The binder, an antibody Fv, covers a largely helical surface of an FkbM family methyltransferase from Pseudomonadota. One helix presents several leucines and an aspartate, another presents arginines followed by mostly polar side chains, and adjoining loops complete the site. All structures and binding outcomes described here are computed predictions, not measurements.

The target sequence is: MWLTEALAATLRPGMVFADVGANLGYFTLLAADLVGSQGRVHAFEPNPPIAGRLRRSVQVNGFAERVSLHECGLSDV

The starting design is: VH: DVQLKQSGSSLVQPSQSLSVTCTVSGFSLSFQLVHWVRQSPGKGLEWLGVIYLLGSTDYNAAFISRLSITKDNSKSQVFFKMNSLQARDTAIYYCARADYDIESETPRVYWGQGTSVTVSS VL: DIQVTQTPSSLSASLGGKVTITCKTSQDIDKSVAWYQHKPGKGPRLLIHYASTLAPGIPSRFSGSGSGRDYSFSISNLEPEDIATYYCLQNYGRSTFGGGTKLEIK

Modelled complex:
């Protein structure tokens, strides 16, 4: 709960946010809502089955345009 | 049980406003988006807009100047208002919840019963 | 907003036959397309999401395919219950429905 409030206090429309280790995408979706249609979220999830499910969730929730999903961790860069 | 129950007016005079309330049960508006869609004889299904978890909105560009979607999470209600209605706005208006259960990989869409709106000339 | 062109606007086909409906988009939507069935007096019914994945409880005679800007939807072994209007929906950005295809069975 406090992480949700911290994101809401920090993220503003138009910002770019990175969600490292996005997993099932709770924070990915929350951040996508907060940054709005002019913002962007980069989600990093190295596990292919989890990344695939996250991609579907992002698309169904209407955030496909603002979320870039990367099937890697930061150590891969 | 997920349900979306709609209310609001069914006959509107030209240039007046439409107000529809969508009352939801079986889920929390704090965790689910609500979309608005209409079905008209001339254009079929049209997506109108969405209200997100924290109350931000996106609207169809053709409607953005006269459309307002708001909500009250504690009352489980979403409020749809559209101004300056004309005959072409005669349609059935729906609220809808789209969801994707990541664990079961299952998409679901739940629709309100629809609100039939006629704009008299 | 992303433009969606759905063709044809109407179809007539025989029982047991097959029909195909197409949607073209103004930009690549990375398979962010769904197909809906709509009958009067009811809310639209989700048939296919992510271009090709059947929704729960939808018979395998419904199918979808495509990528990029070009998407197709087919119904095989047509049944009387398939009389309806069919829509594609892109939800890559702000959602857009196609213009619809009214299916009649002769």
């Amino acid at each position: 709960m406090w992480l949700t409030e911290a994101l809401a206090a920090t993220l503003r429309p138009g910002m770019v946010f990175a969600d490292v280790g996005a997993n099932l995408g709770y924070f990915t979706l929350l951040a996508a809502d907060l940054v709005g249609s002019q913002g962007r979220v980069h989600a990093f999830e190295p596990n292919p089955p989890i990344a695939g499910r996250l991609r579907r969730s992002v698309q169904v929730n209407g955030f496909a345009e603002r979320v870039s999903l990367h099937e890697c961790g930061l150590s891969d860069v | 049980d997920v349900q979306l129950k709609q209310s609001g007016s069914s006959l509107v005079q030209p240039s007046q406003s439409l107000s529809v309330t969508c009352t939801v049960s079986g889920f929390s508006l704090s965790f689910q988006l609500v979309h608005w869609v209409r079905q008209s004889p001339g254009k079929g299904l049209e997506w109108l807009g969405v209200i997100y978890l924290l109350g931000s909105t996106d609207y169809n560009a053709a409607f953005i100047s006269r459309l307002s979607i708001t909500k009250d999470n504690s009352k489980s209600q979403v409020f749809f208002k559209m101004n300056s209605l004309q005959a072409r706005d005669t349609a059935i208006y729906y609220c809808a919840r789209a969801d994707y259960d990541i664990e079961s990989e299952t998409p679901r869409v739940y629709w309100g019963q629809g609100t039939s709106v006629t704009v008299s000339s | 907003d992303i433009q969606v062109t759905q063709t044809p606007s109407s179809l007539s086909a025989s029982l047991g036959g097959k029909v195909t409906i197409t949607c073209k988009t103004s930009q690549d939507i990375d398979k962010s397309v769904a197909w809906y069935q709509h009958k009067p007096g009811k809310g639209p019914r989700l048939l296919i999401h992510y271009a090709s994945t059947l929704a729960p409880g939808i018979p395998s005679r419904f199918s979808g395919s495509g990528s990029g800007r070009d998407y197709s939807f087919s119904i095989s072994n047509l049944e009387p219950e398939d009389i309806a209007t069919y829509y594609c929906l892109q939800n890559y950005g702000r959602s857009t429905f196609g213009g619809g295809t009214k299916l009649e069975i002769k």

Numbering is sequential along each chain and follows no antibody scheme. Binder residues carry the prefix VH or VL, and residues without a prefix belong to the target. Each round is compared with the best design so far, called the template.

Round 1 introduces VH p.Leu54Asp in CDR-H2, an edit predicted to reduce affinity. VH Leu54 rests against Leu30 and Leu34, and its backbone hydrogen-bonds to Asp33. The variant cannot be placed reliably, so its contacts are unknown, but a carboxylate is plausibly ill-suited to two leucines and another acid. The template stands.

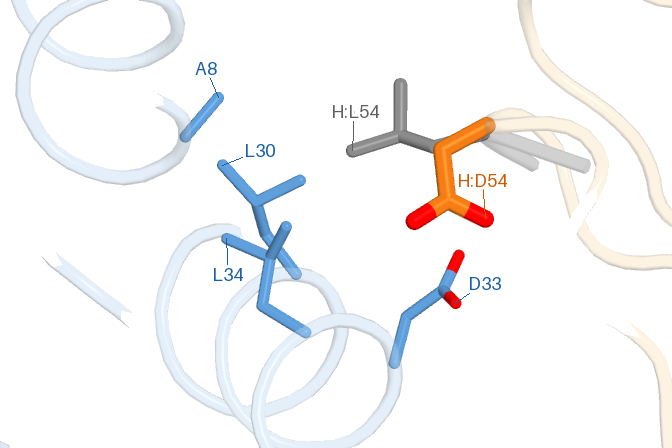
VH p.Leu54Asp is overlaid on the earlier pose, with the old side chain gray, the new one orange, and target Ala8, Leu30, Asp33 and Leu34 blue. Dashes in these pictures mark polar contacts in a single prediction; a bond that most other predictions lack is treated as absent in the text.

Round 2 pairs VH p.Leu33Arg in CDR-H1 with VH p.Glu105Tyr in CDR-H3, and the predicted binding outcome is a large gain. Where VH Leu33 only leans on Asn61, the arginine hydrogen-bonds to that residue's side chain and backbone, forms a salt bridge with Asp33 and lies against Phe63. VH Tyr105 gives up a salt bridge to Arg53 but contacts both Arg53 and Arg56. The pose shifts, moving VH Tyr52 from Phe63 to Arg66. The arginine's polar network is an attractive explanation, although neither edit is isolated. Both enter the template.

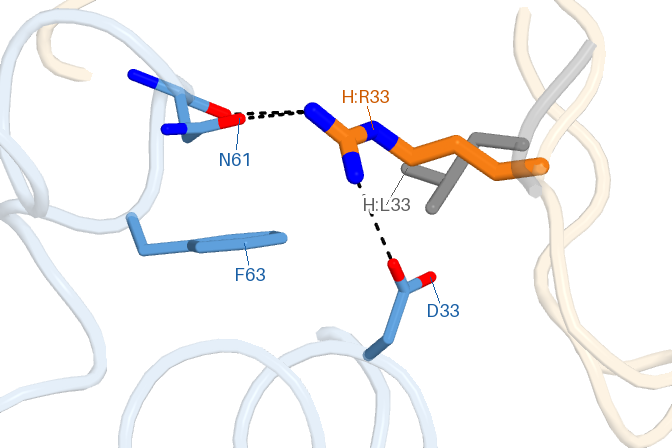
VH p.Leu33Arg is shown with target Asp33, Asn61 and Phe63, the old binder overlaid on the new pose.

In round 3, VH p.Leu53Phe in CDR-H2 is predicted to make the Fv bind far worse. The leucine contacts Asp33 and Leu34, whereas the phenylalanine contacts Leu30 and Asp33 and adds a backbone hydrogen bond to the latter. Elsewhere, VH Tyr100 loses its bond to Ser57 while VL gains bonds to Gln59. These mixed changes do not readily explain so large a loss. The leucine stays.

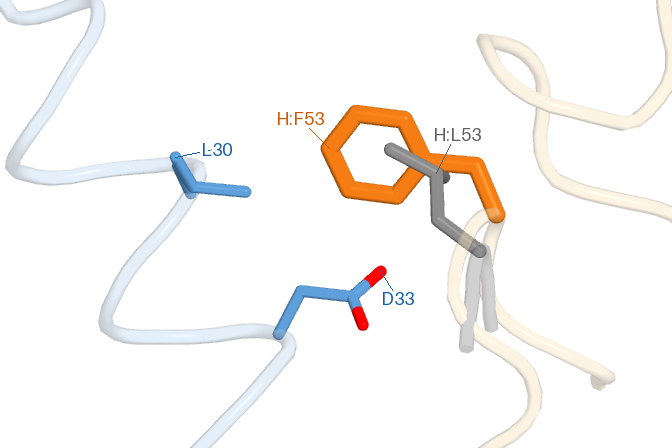
VH p.Leu53Phe is shown with target Leu30 and Asp33, the old binder overlaid on the new pose.

Round 4 combines VH p.Tyr52Arg in CDR-H2 with the reversion VH p.Tyr105Glu, a pair expected to be strongly detrimental to binding. VH Tyr52 contacts Gly36 and hydrogen-bonds to Arg66. Its replacement forms a salt bridge with Asp33, while VH Arg33 loses its own, and brings positive charge close to Arg66. VH Glu105 only grazes Arg53 and Arg56, against which the tyrosine rested. Repulsion and competition for Asp33 may both contribute, and neither edit is kept.

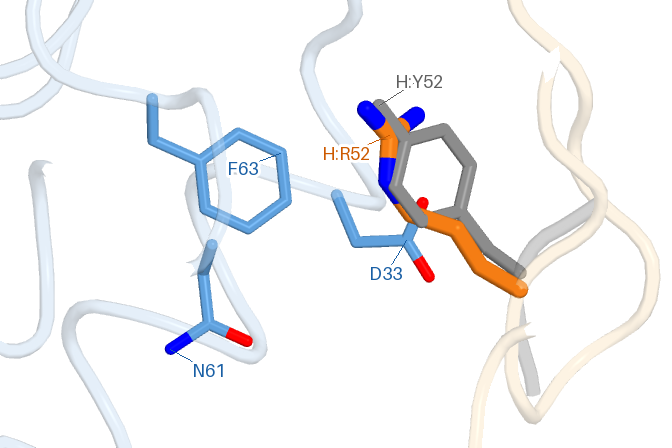
VH p.Tyr52Arg is shown with target Asp33, Asn61 and Phe63, the old binder overlaid on the new pose.

Round 5 evaluates VH p.Tyr100Gln in CDR-H3, and the prediction for binding is unfavorable. The tyrosine spans Leu29, Ser57, Val60 and Asn61 and hydrogen-bonds to Ser57. Glutamine bonds to Ser57 and Asn61 but leaves Leu29 and Val60, suggesting that polar contacts cannot replace the ring's hydrophobic coverage. The template is unchanged.

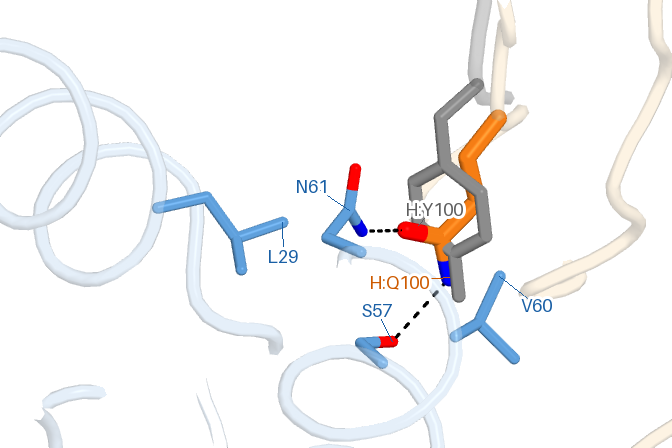
VH p.Tyr100Gln is shown among target Leu29, Ser57, Val60 and Asn61.

In round 6, VH p.Leu33Arg's position is revisited with VH p.Arg33Val, alongside VH p.Tyr100Asn, and the pair is predicted to reduce affinity sharply. Valine replaces the arginine's network with simple packing against Asn61. Asparagine hydrogen-bonds to Ser57 and Asn61 without the tyrosine's broad packing, and the pose shifts. Both shorter side chains probably give up useful interactions, in unknown proportion, and the pair is discarded.

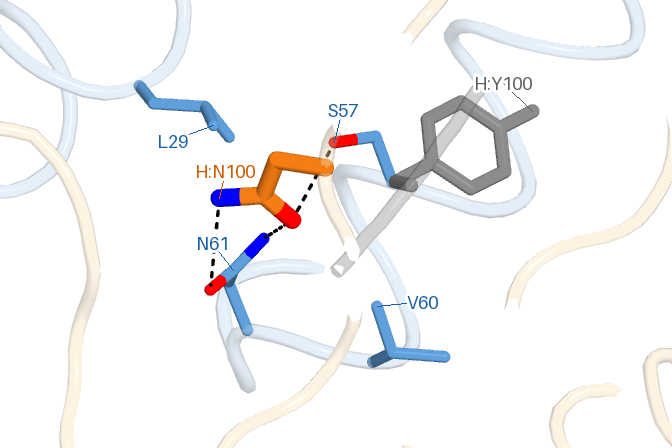
VH p.Tyr100Asn is shown with target Leu29, Ser57, Val60 and Asn61, the old binder overlaid on the new pose.

Round 7 makes VL p.Asp30His and VL p.Ser32Leu in CDR-L1, and the computed binding outcome is a large loss. VL Asp30 hydrogen-bonds to Gln59, but histidine finds no lasting partner. Leucine presses against Gln59 and Val60 where serine only brushed Gln59, and VH Tyr100 loses contact with Leu29 and Ser57. The missing bond or the added bulk may unsettle the fit along this helix. Neither edit is retained.

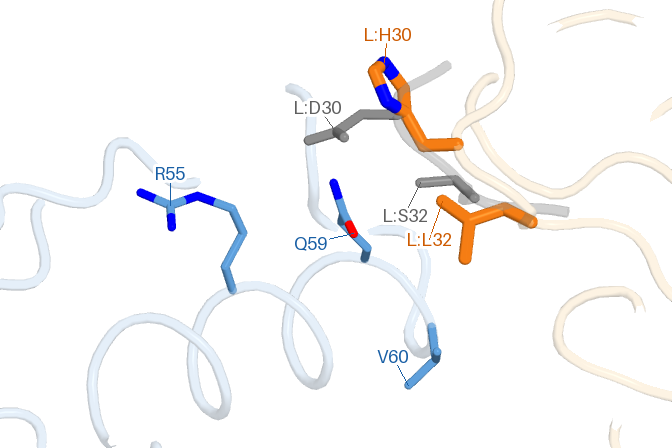
VL p.Asp30His and VL p.Ser32Leu are shown beside target Arg55, Gln59 and Val60.

In round 8, VL p.Tyr92Thr in CDR-L3 is predicted to make the Fv bind better. The tyrosine simply lies against Ala64 and Glu65. Threonine makes backbone-to-backbone hydrogen bonds with both and a further hydrogen bond to Glu65, while VL Asp30 gains a backbone bond to Gln59. A small hydroxyl-bearing residue seems to let the two loops pair more closely. This edit joins the template.

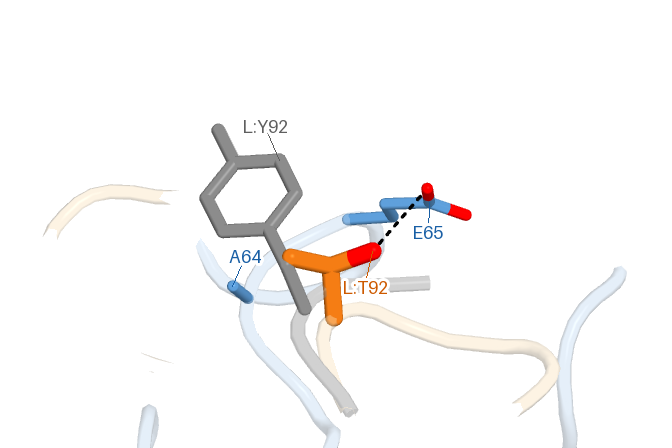
VL p.Tyr92Thr is shown beside target Ala64 and Glu65.

Round 9 couples VH p.Ile102Thr with VH p.Glu103Trp in CDR-H3, together expected to be detrimental to binding. The isoleucine covers Leu24, Gly25, Tyr26 and Leu29, of which threonine keeps only Leu29, adding a backbone bond to Ser57. Tryptophan, replacing a glutamate with no stable contact, reaches Leu24 and bonds through its backbone to Arg53. It apparently cannot make up for the lost hydrophobic coverage, and the template stands.

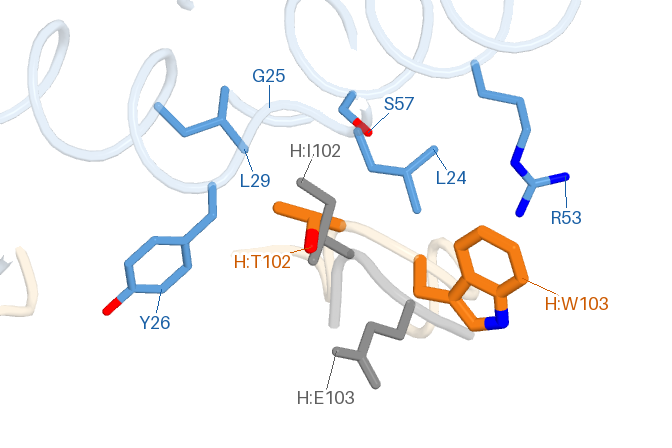
VH p.Ile102Thr and VH p.Glu103Trp are shown with target Leu24, Gly25, Tyr26, Leu29, Arg53 and Ser57.

Round 10 evaluates VL p.Tyr50His with VL p.Thr53Asn in CDR-L2, and the predicted effect on binding is neutral. Histidine preserves the tyrosine's contacts with Arg56, Gln59 and Val60 and adds a hydrogen bond to Gln59. Asparagine loses the threonine's bond to Arg56, and VL Ser32 loses one to Gln59. Gains and losses may cancel, and the pair is not adopted.

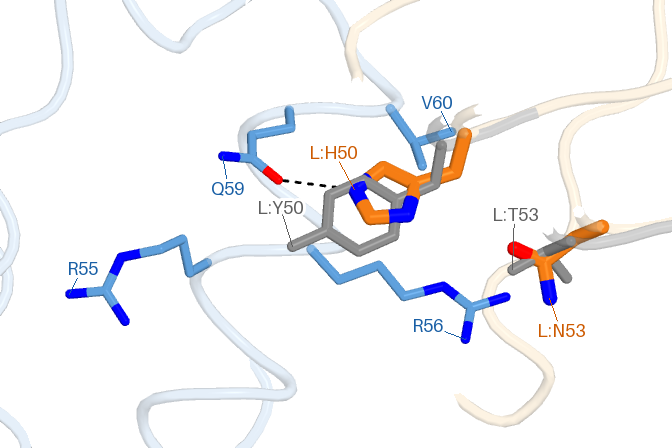
VL p.Tyr50His and VL p.Thr53Asn are shown with target Arg55, Arg56, Gln59 and Val60.

In round 11, VH p.Tyr52His and the CDR-L3 edit VL p.Asn91Gln are predicted to reduce affinity greatly. Histidine touches Phe63 in place of the tyrosine's Asp33, Gly36 and Arg66, forfeiting the hydrogen bond to Arg66. Glutamine loses the asparagine's bond to the Val60 backbone and scarcely reaches Gln59. Both bonds probably depend on side-chain length, so either edit could be responsible. Both are dropped.

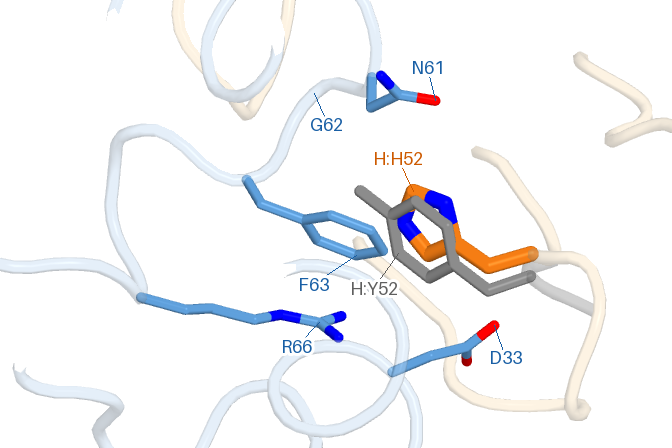
VH p.Tyr52His is shown with target Asp33, Phe63 and Arg66, the old binder overlaid on the new pose.

Round 12 joins VH p.Leu53Arg to VH p.Ile102Gly, and the modelled binding outcome is a large loss. Arginine retains the leucine's contacts with Asp33 and Leu34 and adds Leu30, but forms no salt bridge. Glycine abandons the isoleucine's patch around Leu24 and Leu29. A charge among leucines and an uncovered hydrophobic patch are both plausible costs, and the template is unchanged.

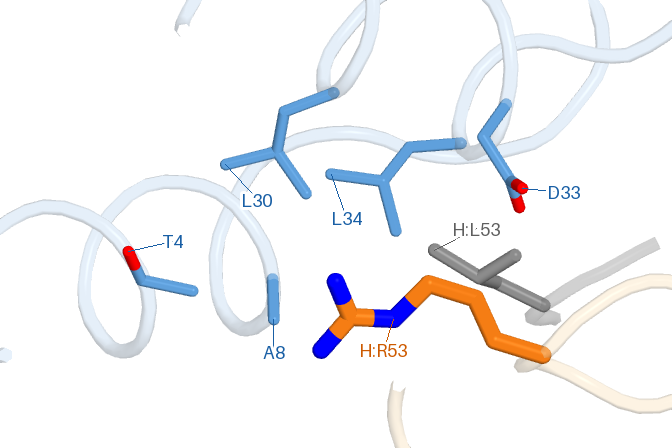
VH p.Leu53Arg is shown with target Thr4, Ala8, Leu30, Asp33 and Leu34.

In round 13, VH p.Phe31Met in CDR-H1 is predicted to leave binding about the same. Either side chain rests on Thr4, which suggests that this contact does not require a ring. VL Ser32 gains a bond to the Gln59 backbone without evident benefit, and the phenylalanine stays.

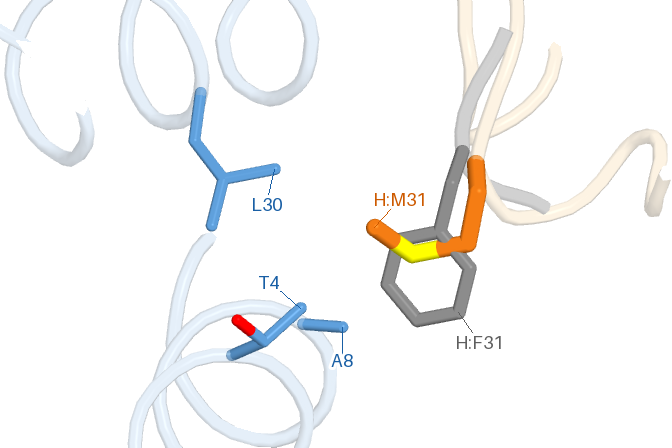
VH p.Phe31Met is shown near target Thr4, Ala8 and Leu30.

Round 14 introduces VH p.Tyr100Leu, which is expected to be strongly detrimental to binding. Leucine keeps the contacts with Ser57 and Val60 but loses Asn61, while VH Tyr52 leaves Gly36 and VH Ile102 leaves Gly25. Read alongside the glutamine variant, this suggests that the site favors a large ring with a polar tip over a side chain that is only hydrophobic or only polar. The edit is rejected.

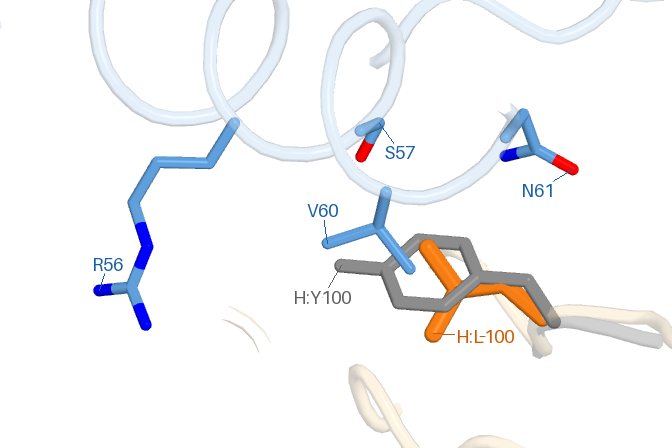
VH p.Tyr100Leu is shown among target Arg56, Ser57, Val60 and Asn61.

Round 15 evaluates VH p.Asp58Leu in CDR-H2 with VH p.Tyr105Glu, and the prediction for binding is favorable. Leucine trades the aspartate's hydrogen bond to Ser37 for packing against that residue. Glutamate keeps the tyrosine's contacts with Arg53 and Arg56 and replaces a hydrogen bond to Arg53 with salt bridges to both. Charge pairing may help, but the same edit formed neither bridge in round 4, so any benefit appears to depend on context and cannot be separated from the leucine's. Both edits enter the template.

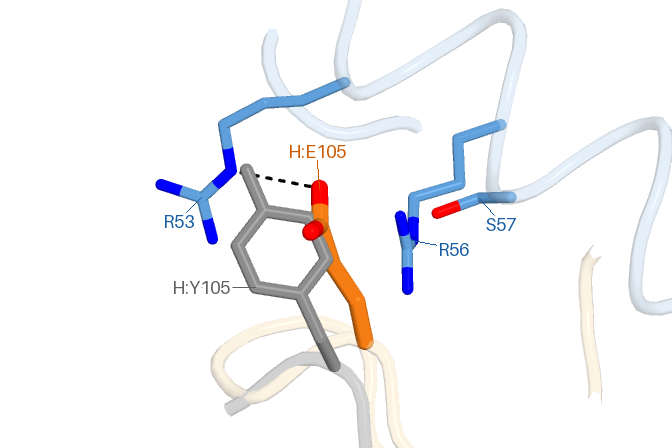
VH p.Tyr105Glu is shown beside target Arg53, Arg56 and Ser57.

In round 16, VH p.Tyr52Leu is predicted to reduce affinity severely. Leucine keeps only Gly36, losing the tyrosine's contacts with Asp33 and Arg66, including the hydrogen bond to the latter. The arginine and histidine variants also lacked that bond, and this single edit supports the inference that the phenol's reach and hydroxyl matter. The tyrosine remains.

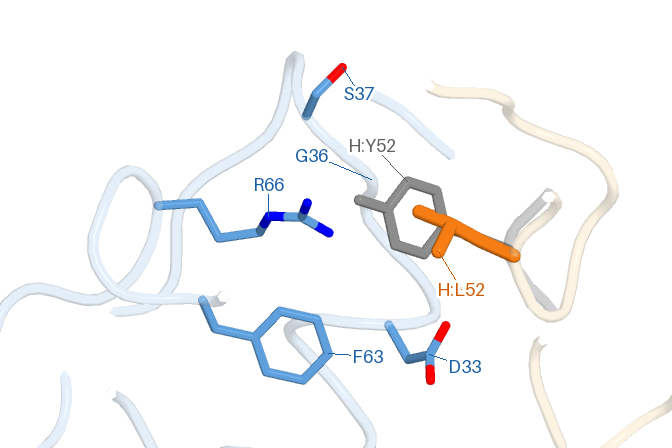
VH p.Tyr52Leu is shown with target Asp33, Gly36, Ser37, Phe63 and Arg66.

Round 17 makes VH p.Tyr100Glu, and the computed binding outcome is a large loss. Glutamate forms a salt bridge with Arg56 and still touches Val60, but gives up Leu29, Ser57 and Asn61. An ion pair appears to be a poor exchange for the tyrosine's broad contact, and the template stands.

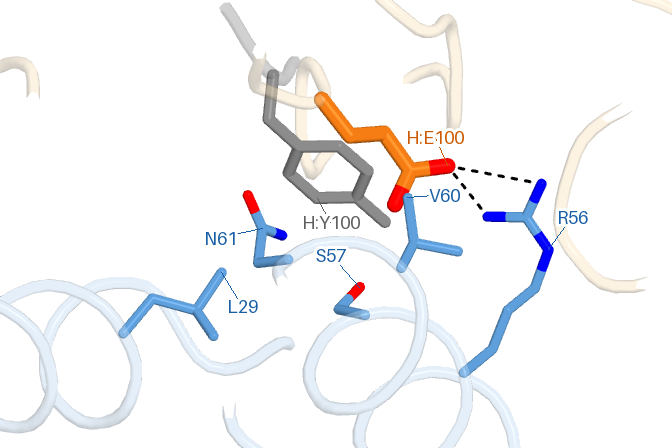
VH p.Tyr100Glu is shown among target Leu29, Arg56, Ser57, Val60 and Asn61.

In round 18, VH p.Phe31Tyr is predicted to make no appreciable difference to binding. Both rings lie against Thr4, and the added hydroxyl finds no partner. As with methionine, the position seems tolerant, and the edit is not adopted.

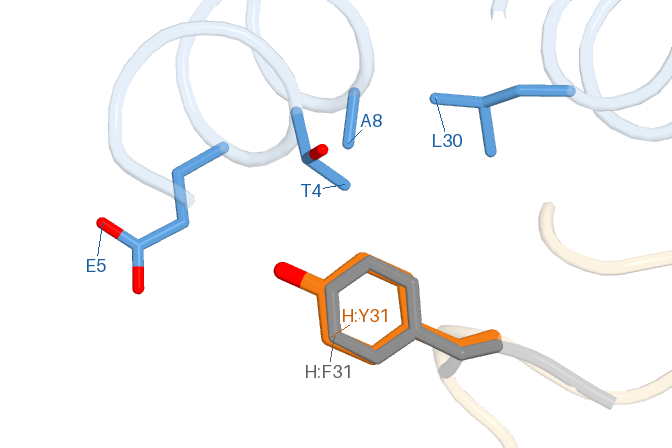
VH p.Phe31Tyr is shown near target Thr4, Glu5, Ala8 and Leu30.

The best design overall is the template from round 15, which has a confidently modelled interface and is predicted to bind far better than the starting design. It differs from the start by VH p.Leu33Arg, VH p.Asp58Leu and VL p.Tyr92Thr, with VH Glu105 restored.

Its sequence is: VH: DVQLKQSGSSLVQPSQSLSVTCTVSGFSLSFQRVHWVRQSPGKGLEWLGVIYLLGSTLYNAAFISRLSITKDNSKSQVFFKMNSLQARDTAIYYCARADYDIESETPRVYWGQGTSVTVSS VL: DIQVTQTPSSLSASLGGKVTITCKTSQDIDKSVAWYQHKPGKGPRLLIHYASTLAPGIPSRFSGSGSGRDYSFSISNLEPEDIATYYCLQNTGRSTFGGGTKLEIK

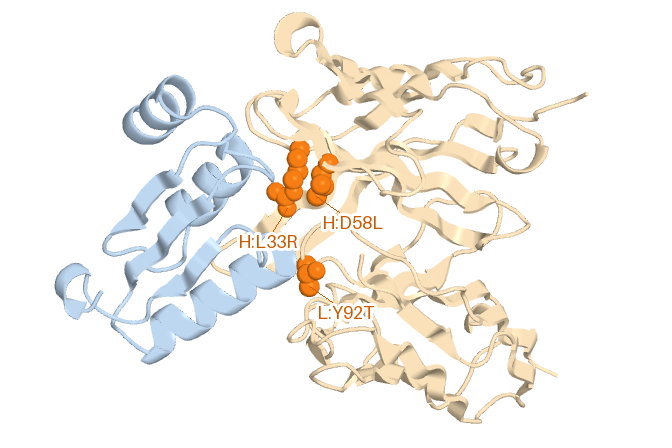
The final complex is shown with the target pale blue, the binder pale orange, and side chains that differ from the start as orange spheres.

Against this target, the predictions favor an interface built around two tyrosines and an arginine. VH Tyr100 spans Leu29, Ser57, Val60 and Asn61, and VH Tyr52 reaches Arg66. VH Arg33 links Asp33 to Asn61, although its support comes only from paired edits. Around them, the favored designs keep aliphatic side chains at VH Leu53 and VH Leu54 near Leu34, and at VH Ile102 over Leu24, Tyr26 and Leu29. VH Glu105, facing Arg53 and Arg56, is favored in combination with VH Leu58. On VL, small polar residues at positions 30, 32, 91 and 92 supply hydrogen bonds from Gln59 to Glu65, with VL Thr92 the only improvement traced to a single edit.

The predictions leave room for other bulky, uncharged side chains at VH position 31 and for the histidine and asparagine pair at VL positions 50 and 53. They disfavor replacing VH Tyr52 or VH Tyr100, putting an acid at VH position 54, or placing phenylalanine at VH position 53. On the weaker evidence of paired edits, they also disfavor shrinking VH Arg33 or VH Ile102, enlarging the small VL residues around Gln59, and bringing positive charge close to Arg66.